# Antibody variants against a VOC domain-containing protein

Target sequence: MSVRRVVPDLQSDALEENRTFYGLLGFEEVMNLGWVMTLASPANPTAQLTFMTHDKTAPVTPDMSIEVDDVDTVHAALLAAGAEIVRPLRDEEWGVRRFFVKDPNDRVVNVLSHRAPPREAVNEATNEAKNEVDES

Starting antibody Fv: VH: EVQLVESGGGLVQPGGSLRLSCAASGLTLSINDMSWVRQAPGKGLEWVSVFYYDGRTYNADSVKGRFTISRDNSKNTLYLQMNSLRAEDTAVYYCARDIGEYLFDVWGQGTTVTVSS VL: DIQMTQSPSSLSASVGDRVTITCRASQSISKYLNWYQQKPGKAPKLLIYAAKYLLSGVPSRFSGSGSGTDFTLTISSLQPEDFAIYYCQETYSYYPGYTFGPGTKVDIK

All structures and outcomes here come from computational prediction, and none has been confirmed by experiment. Residues are numbered sequentially along each chain, with H: marking the heavy chain, L: the light chain, and no prefix the target.

1. The starting design is the first template, the running best against which a variant is judged. The swaps are H:I31→L, in CDR-H1 against E28, V30, A40, P42 and P45, and L:Y95→P, in CDR-L3 against P118. The variant comes out far behind in the prediction, and its placement is uncertain. Leucine may fit the largely nonpolar patch poorly, or proline may distort its loop.

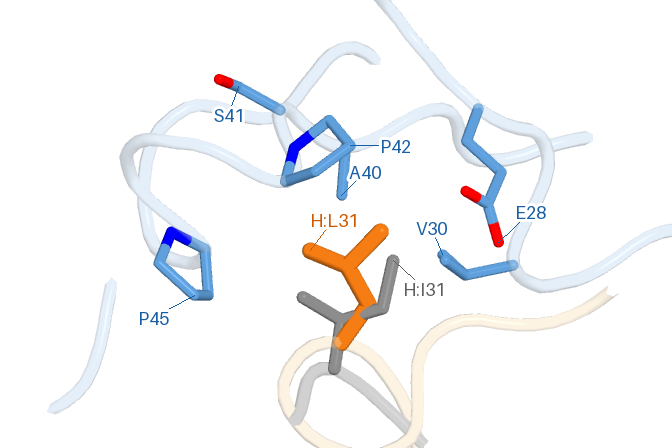
H:I31→L near E28, V30, A40, P42 and P45, with the old side chain gray, the new one orange and target residues blue. Dashes in these pictures mark polar contacts in a single prediction; the description keeps to bonds found in a majority of the models.

2. H:I31→K changes the same position, while L:Y94→F removes the hydroxyl from a CDR-L3 ring lying along R115 to P118. The modelled interaction gets much weaker. No reliable binding arrangement emerges, though a charge among nonpolar groups is a plausible liability.

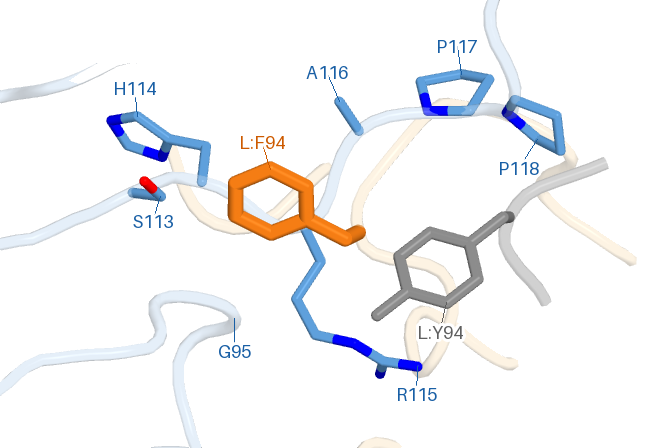
L:Y94→F, overlaid on the template's pose, near R115, A116, P117 and P118.

3. Two tyrosines are replaced: H:Y53→L in CDR-H2, which rests on P45, and L:Y53→S in CDR-L2, which hydrogen-bonds to E93. By the score, the variant is inferior. Its position on the target is too uncertain to show which loss matters.

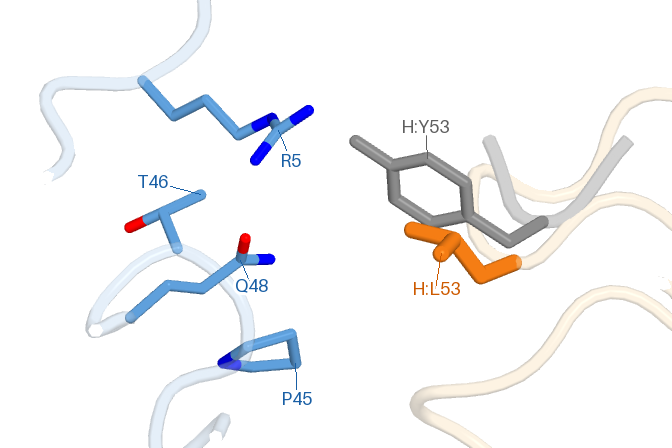
H:Y53→L near R5, P45 and T46.

4. H:Y53→W enlarges the ring on P45. L:Y32→G removes a CDR-L1 side chain that touches E92, E93, G95 and R115 and hydrogen-bonds to the E92 backbone. This pair comes out ahead in the prediction and becomes the template. Tryptophan spans R5, P45 and T46, while glycine only grazes E93. The antibody shifts, bringing H:N32 onto V30 and H:R56 into a salt bridge with E67, though L:Y94 leaves R115. The broader ring, the room left by glycine, or both may allow a better fit.

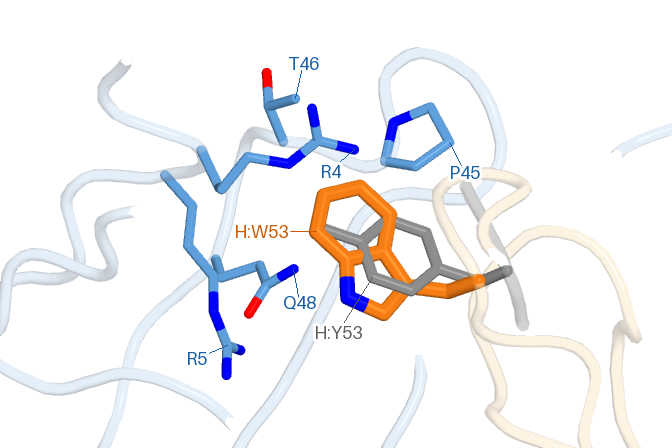
H:Y53→W near R5, P45 and T46.

5. H:L27→V shortens a CDR-H1 residue at the fringe of E28, and H:D54→E lengthens the CDR-H2 acid paired with R4. The modelled interaction weakens. Valine still skims E28 and glutamate keeps the salt bridge, but the pose moves, separating H:R56 from E67 and costing L:Y92 its packing on R115. The longer acid may preserve its own ion pair at the expense of its neighbour's.

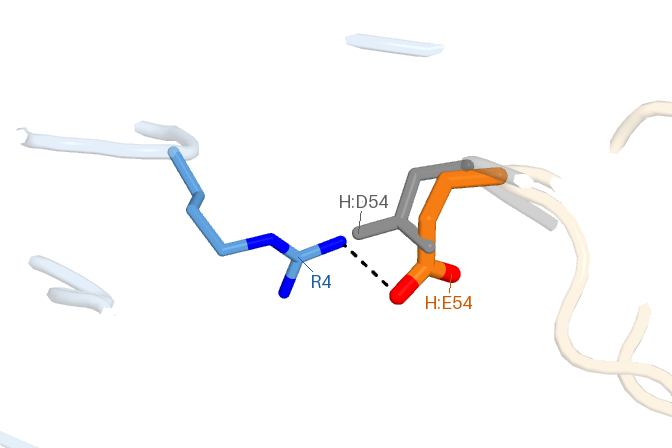
H:D54→E beside R4.

6. H:I31→V trims the side chain on the patch around V30, and L:T91→Y adds a ring at a CDR-L3 position with little hold on E93. The prediction puts this variant behind. In a shifted pose, valine keeps the nonpolar contacts but loses E28, and tyrosine only brushes G95 and R115. Isoleucine's extra carbon may help fill the site, although the tyrosine could also be responsible.

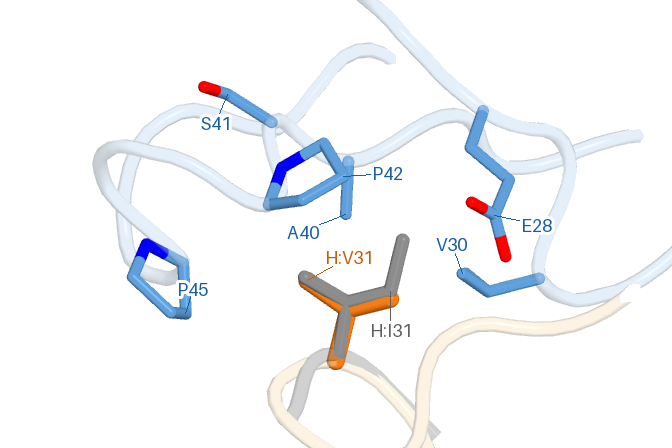
H:I31→V near E28, V30, A40, P42 and P45.

7. H:D33→Y replaces a CDR-H1 acid with no lasting target contact, and H:N59→D alters a CDR-H2 residue hydrogen-bonded to E124. The result is superior by the score, and both swaps enter the template. As the pose adjusts, tyrosine packs against H114 and hydrogen-bonds to it, L:Y94 regains R115, and the new aspartate makes no persistent contact. A ring bearing a hydroxyl suits histidine, making tyrosine the likelier contributor, though it is not tested alone.

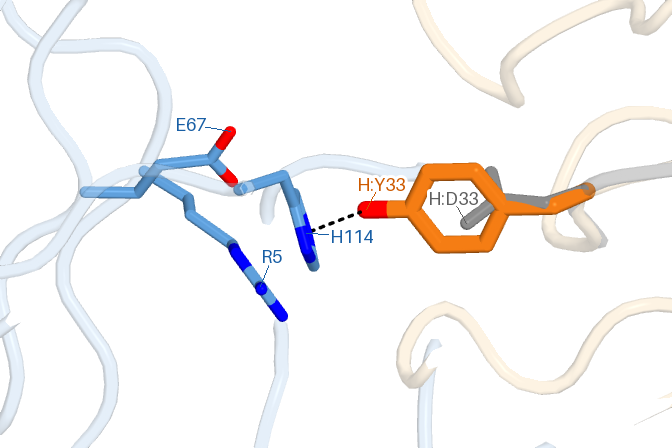
H:D33→Y near R5, E67 and H114.

8. H:E101→R reverses a CDR-H3 charge lying against W94. In CDR-L3, L:Y92→W enlarges a residue whose backbone hydrogen-bonds to R115, and L:G97→S changes one without a stable contact. The modelled interaction gets stronger, so all three are carried forward. The pose shifts, with arginine staying on W94 and serine remaining uninvolved. Tryptophan keeps the backbone bond and also covers D91, E92 and E93. That added surface may help, as may a positive charge beside an aromatic ring in an acidic loop.

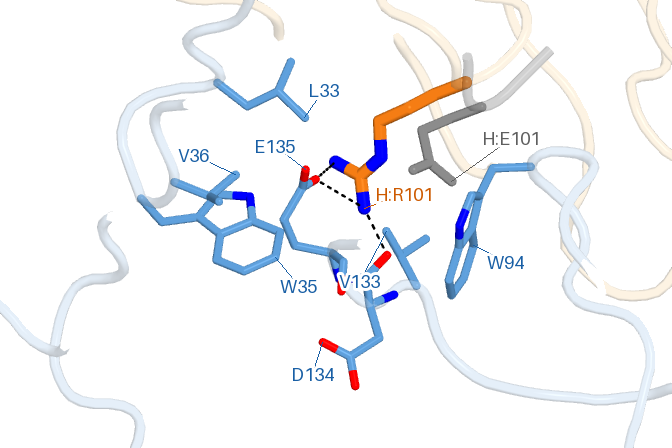
H:E101→R near L33, W35 and W94.

9. H:R56→Q neutralizes the CDR-H2 residue that pairs with E67 and lies against the like-charged R4. L:S30→N changes a CDR-L1 residue just within reach of E93. The variant is markedly inferior by the score. Glutamine merely skirts R4, asparagine has no regular partner, and the displaced antibody loses the packing of H:Y33 and H:Y52 on H114 and of H:W53 on R5. The E67 salt bridge probably steadies this region enough to outweigh any repulsion from R4.

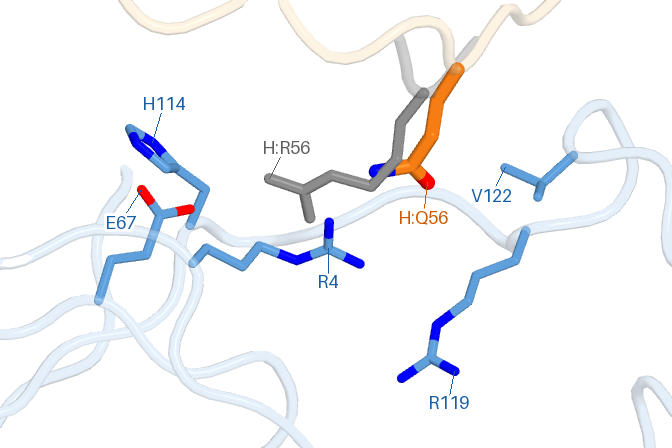
H:R56→Q near R4, E67 and H114.

10. Two glycines gain side chains: H:G26→E in CDR-H1, at the edge of E28, and L:G32→R, at the edge of E93. In the prediction, the pair falls far behind. Glutamate finds no partner, and arginine packs on E93 without a salt bridge. The pose changes, breaking the hydrogen bond from L:T91 to the E93 backbone and the contacts of H:R56 with R4 and H:Y58 with A116. Crowding at L:32 or repulsion from E28 could be the cause.

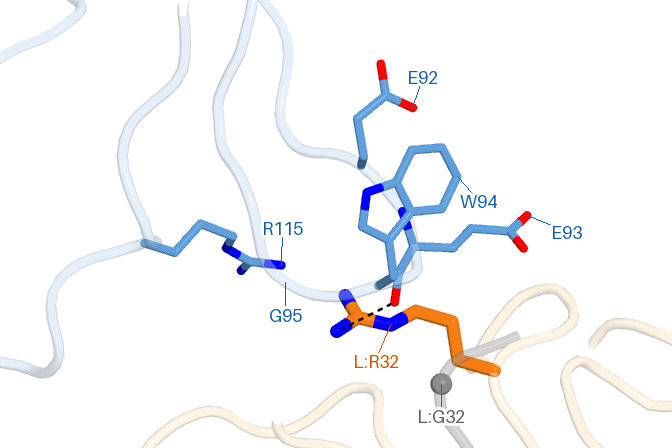
L:G32→R near E92, E93, W94 and R115.

11. H:Y33→N replaces the ring bonded to H114, alongside L:S30→T on the margin of E93. A weaker modelled interaction follows. Asparagine does not hold H114, threonine remains peripheral, and a shift takes H:Y58 off A116 and L:Y94 off P117. Polarity without the ring's reach seems insufficient at H:33.

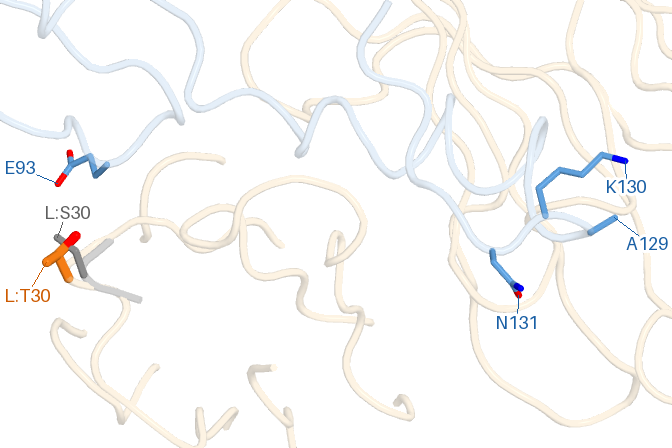
L:S30→T near E93.

12. H:R56→S removes the arginine contacting R4 and E67, and H:R101→E restores the original acid against W94. The score ranks this variant far below the template. Glutamate still touches W94, but serine has no firm contact, and in the altered pose H:Y33 loses H114 and H:N32 loses V30. The resemblance to variant 9 points to H:R56, although the charge reversal may add to the cost.

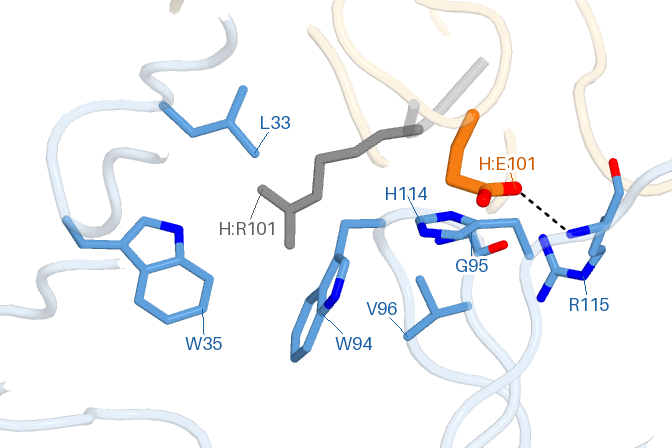
H:R101→E near L33, W35, W94 and R115.

13. H:Y33→K exchanges the ring on H114 for a flexible cation, while L:G32→F adds bulk where glycine scarcely meets E93. The variant comes out behind in the prediction. Lysine hardly reaches H114. Phenylalanine covers D91, E92 and E93, but the antibody moves, drawing H:W53 off R5 and H:R56 off R4. Added packing at L:32 apparently cannot offset these losses, and may help cause them.

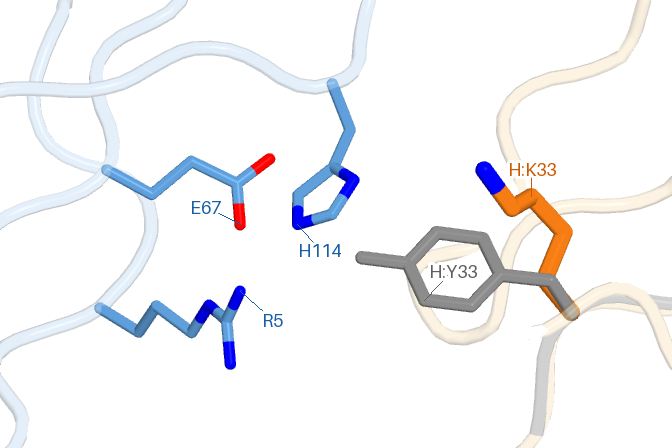
H:Y33→K near R5, E67 and H114.

14. H:N32→L makes a CDR-H1 residue on V30 nonpolar. It comes with L:Q27→S in CDR-L1 and L:Y53→M in CDR-L2, neither position having a consistent target contact. The modelled interaction is weaker. Leucine stays on V30, serine remains unengaged and methionine just brushes W35. However, H:T28 loses its backbone hydrogen bond to E28, and H:I31 its packing there, suggesting that leucine disturbs the loop they share.

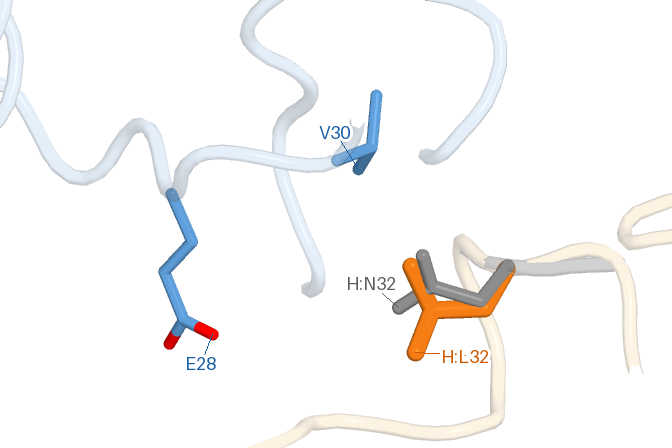
H:N32→L near E28 and V30.

Variant 8 is the best design overall, coming out far ahead of the start in the prediction, with a confidently modelled interface. It carries H:D33→Y, H:Y53→W, H:N59→D, H:E101→R, L:Y32→G, L:Y92→W and L:G97→S.

Final antibody Fv: VH: EVQLVESGGGLVQPGGSLRLSCAASGLTLSINYMSWVRQAPGKGLEWVSVFYWDGRTYDADSVKGRFTISRDNSKNTLYLQMNSLRAEDTAVYYCARDIGRYLFDVWGQGTTVTVSS VL: DIQMTQSPSSLSASVGDRVTITCRASQSISKGLNWYQQKPGKAPKLLIYAAKYLLSGVPSRFSGSGSGTDFTLTISSLQPEDFAIYYCQETWSYYPSYTFGPGTKVDIK

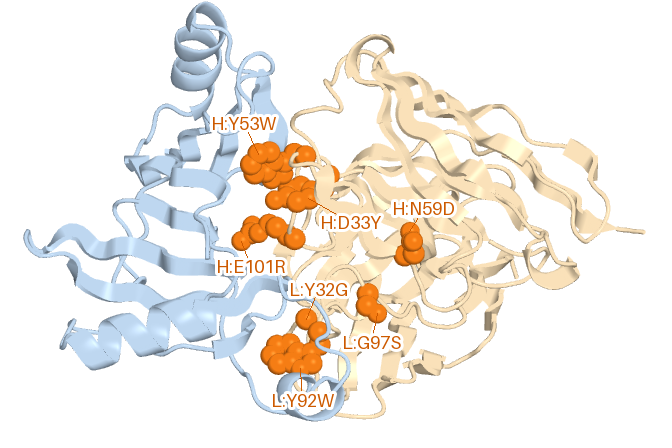
The final complex, with the target pale blue, the antibody pale orange and side chains that differ from the start as orange spheres.

Since every variant combines swaps, preferences at single positions are inferences. In CDR-H1, the predictions favor H:T28 hydrogen-bonded to E28, isoleucine at H:31 on the patch of V30, A40, P42 and P45, asparagine at H:32, and tyrosine at H:33 against H114. In CDR-H2, they favor a broad aromatic at H:53 over R5, P45 and T46, a short acid at H:54 for R4, and arginine at H:56 for E67.

Around the target's D91 to G95, the favored design places H:R101 and H:Y102 on W94 and tryptophan at L:92 along the acidic residues, with glycine at L:32. L:T91, L:W92 and L:Y95 hold R115 through backbone hydrogen bonds, and L:Y94 covers R115 to P117. H:I99, H:L103 and L:Y49 supply nonpolar cover for L33, though no variant tests them.

The predictions argue against replacing H:I31, removing the ring at H:33 or the charge at H:56, and restoring bulk at L:32. They favor aromatic packing that leaves these neighbouring contacts and the salt bridges intact.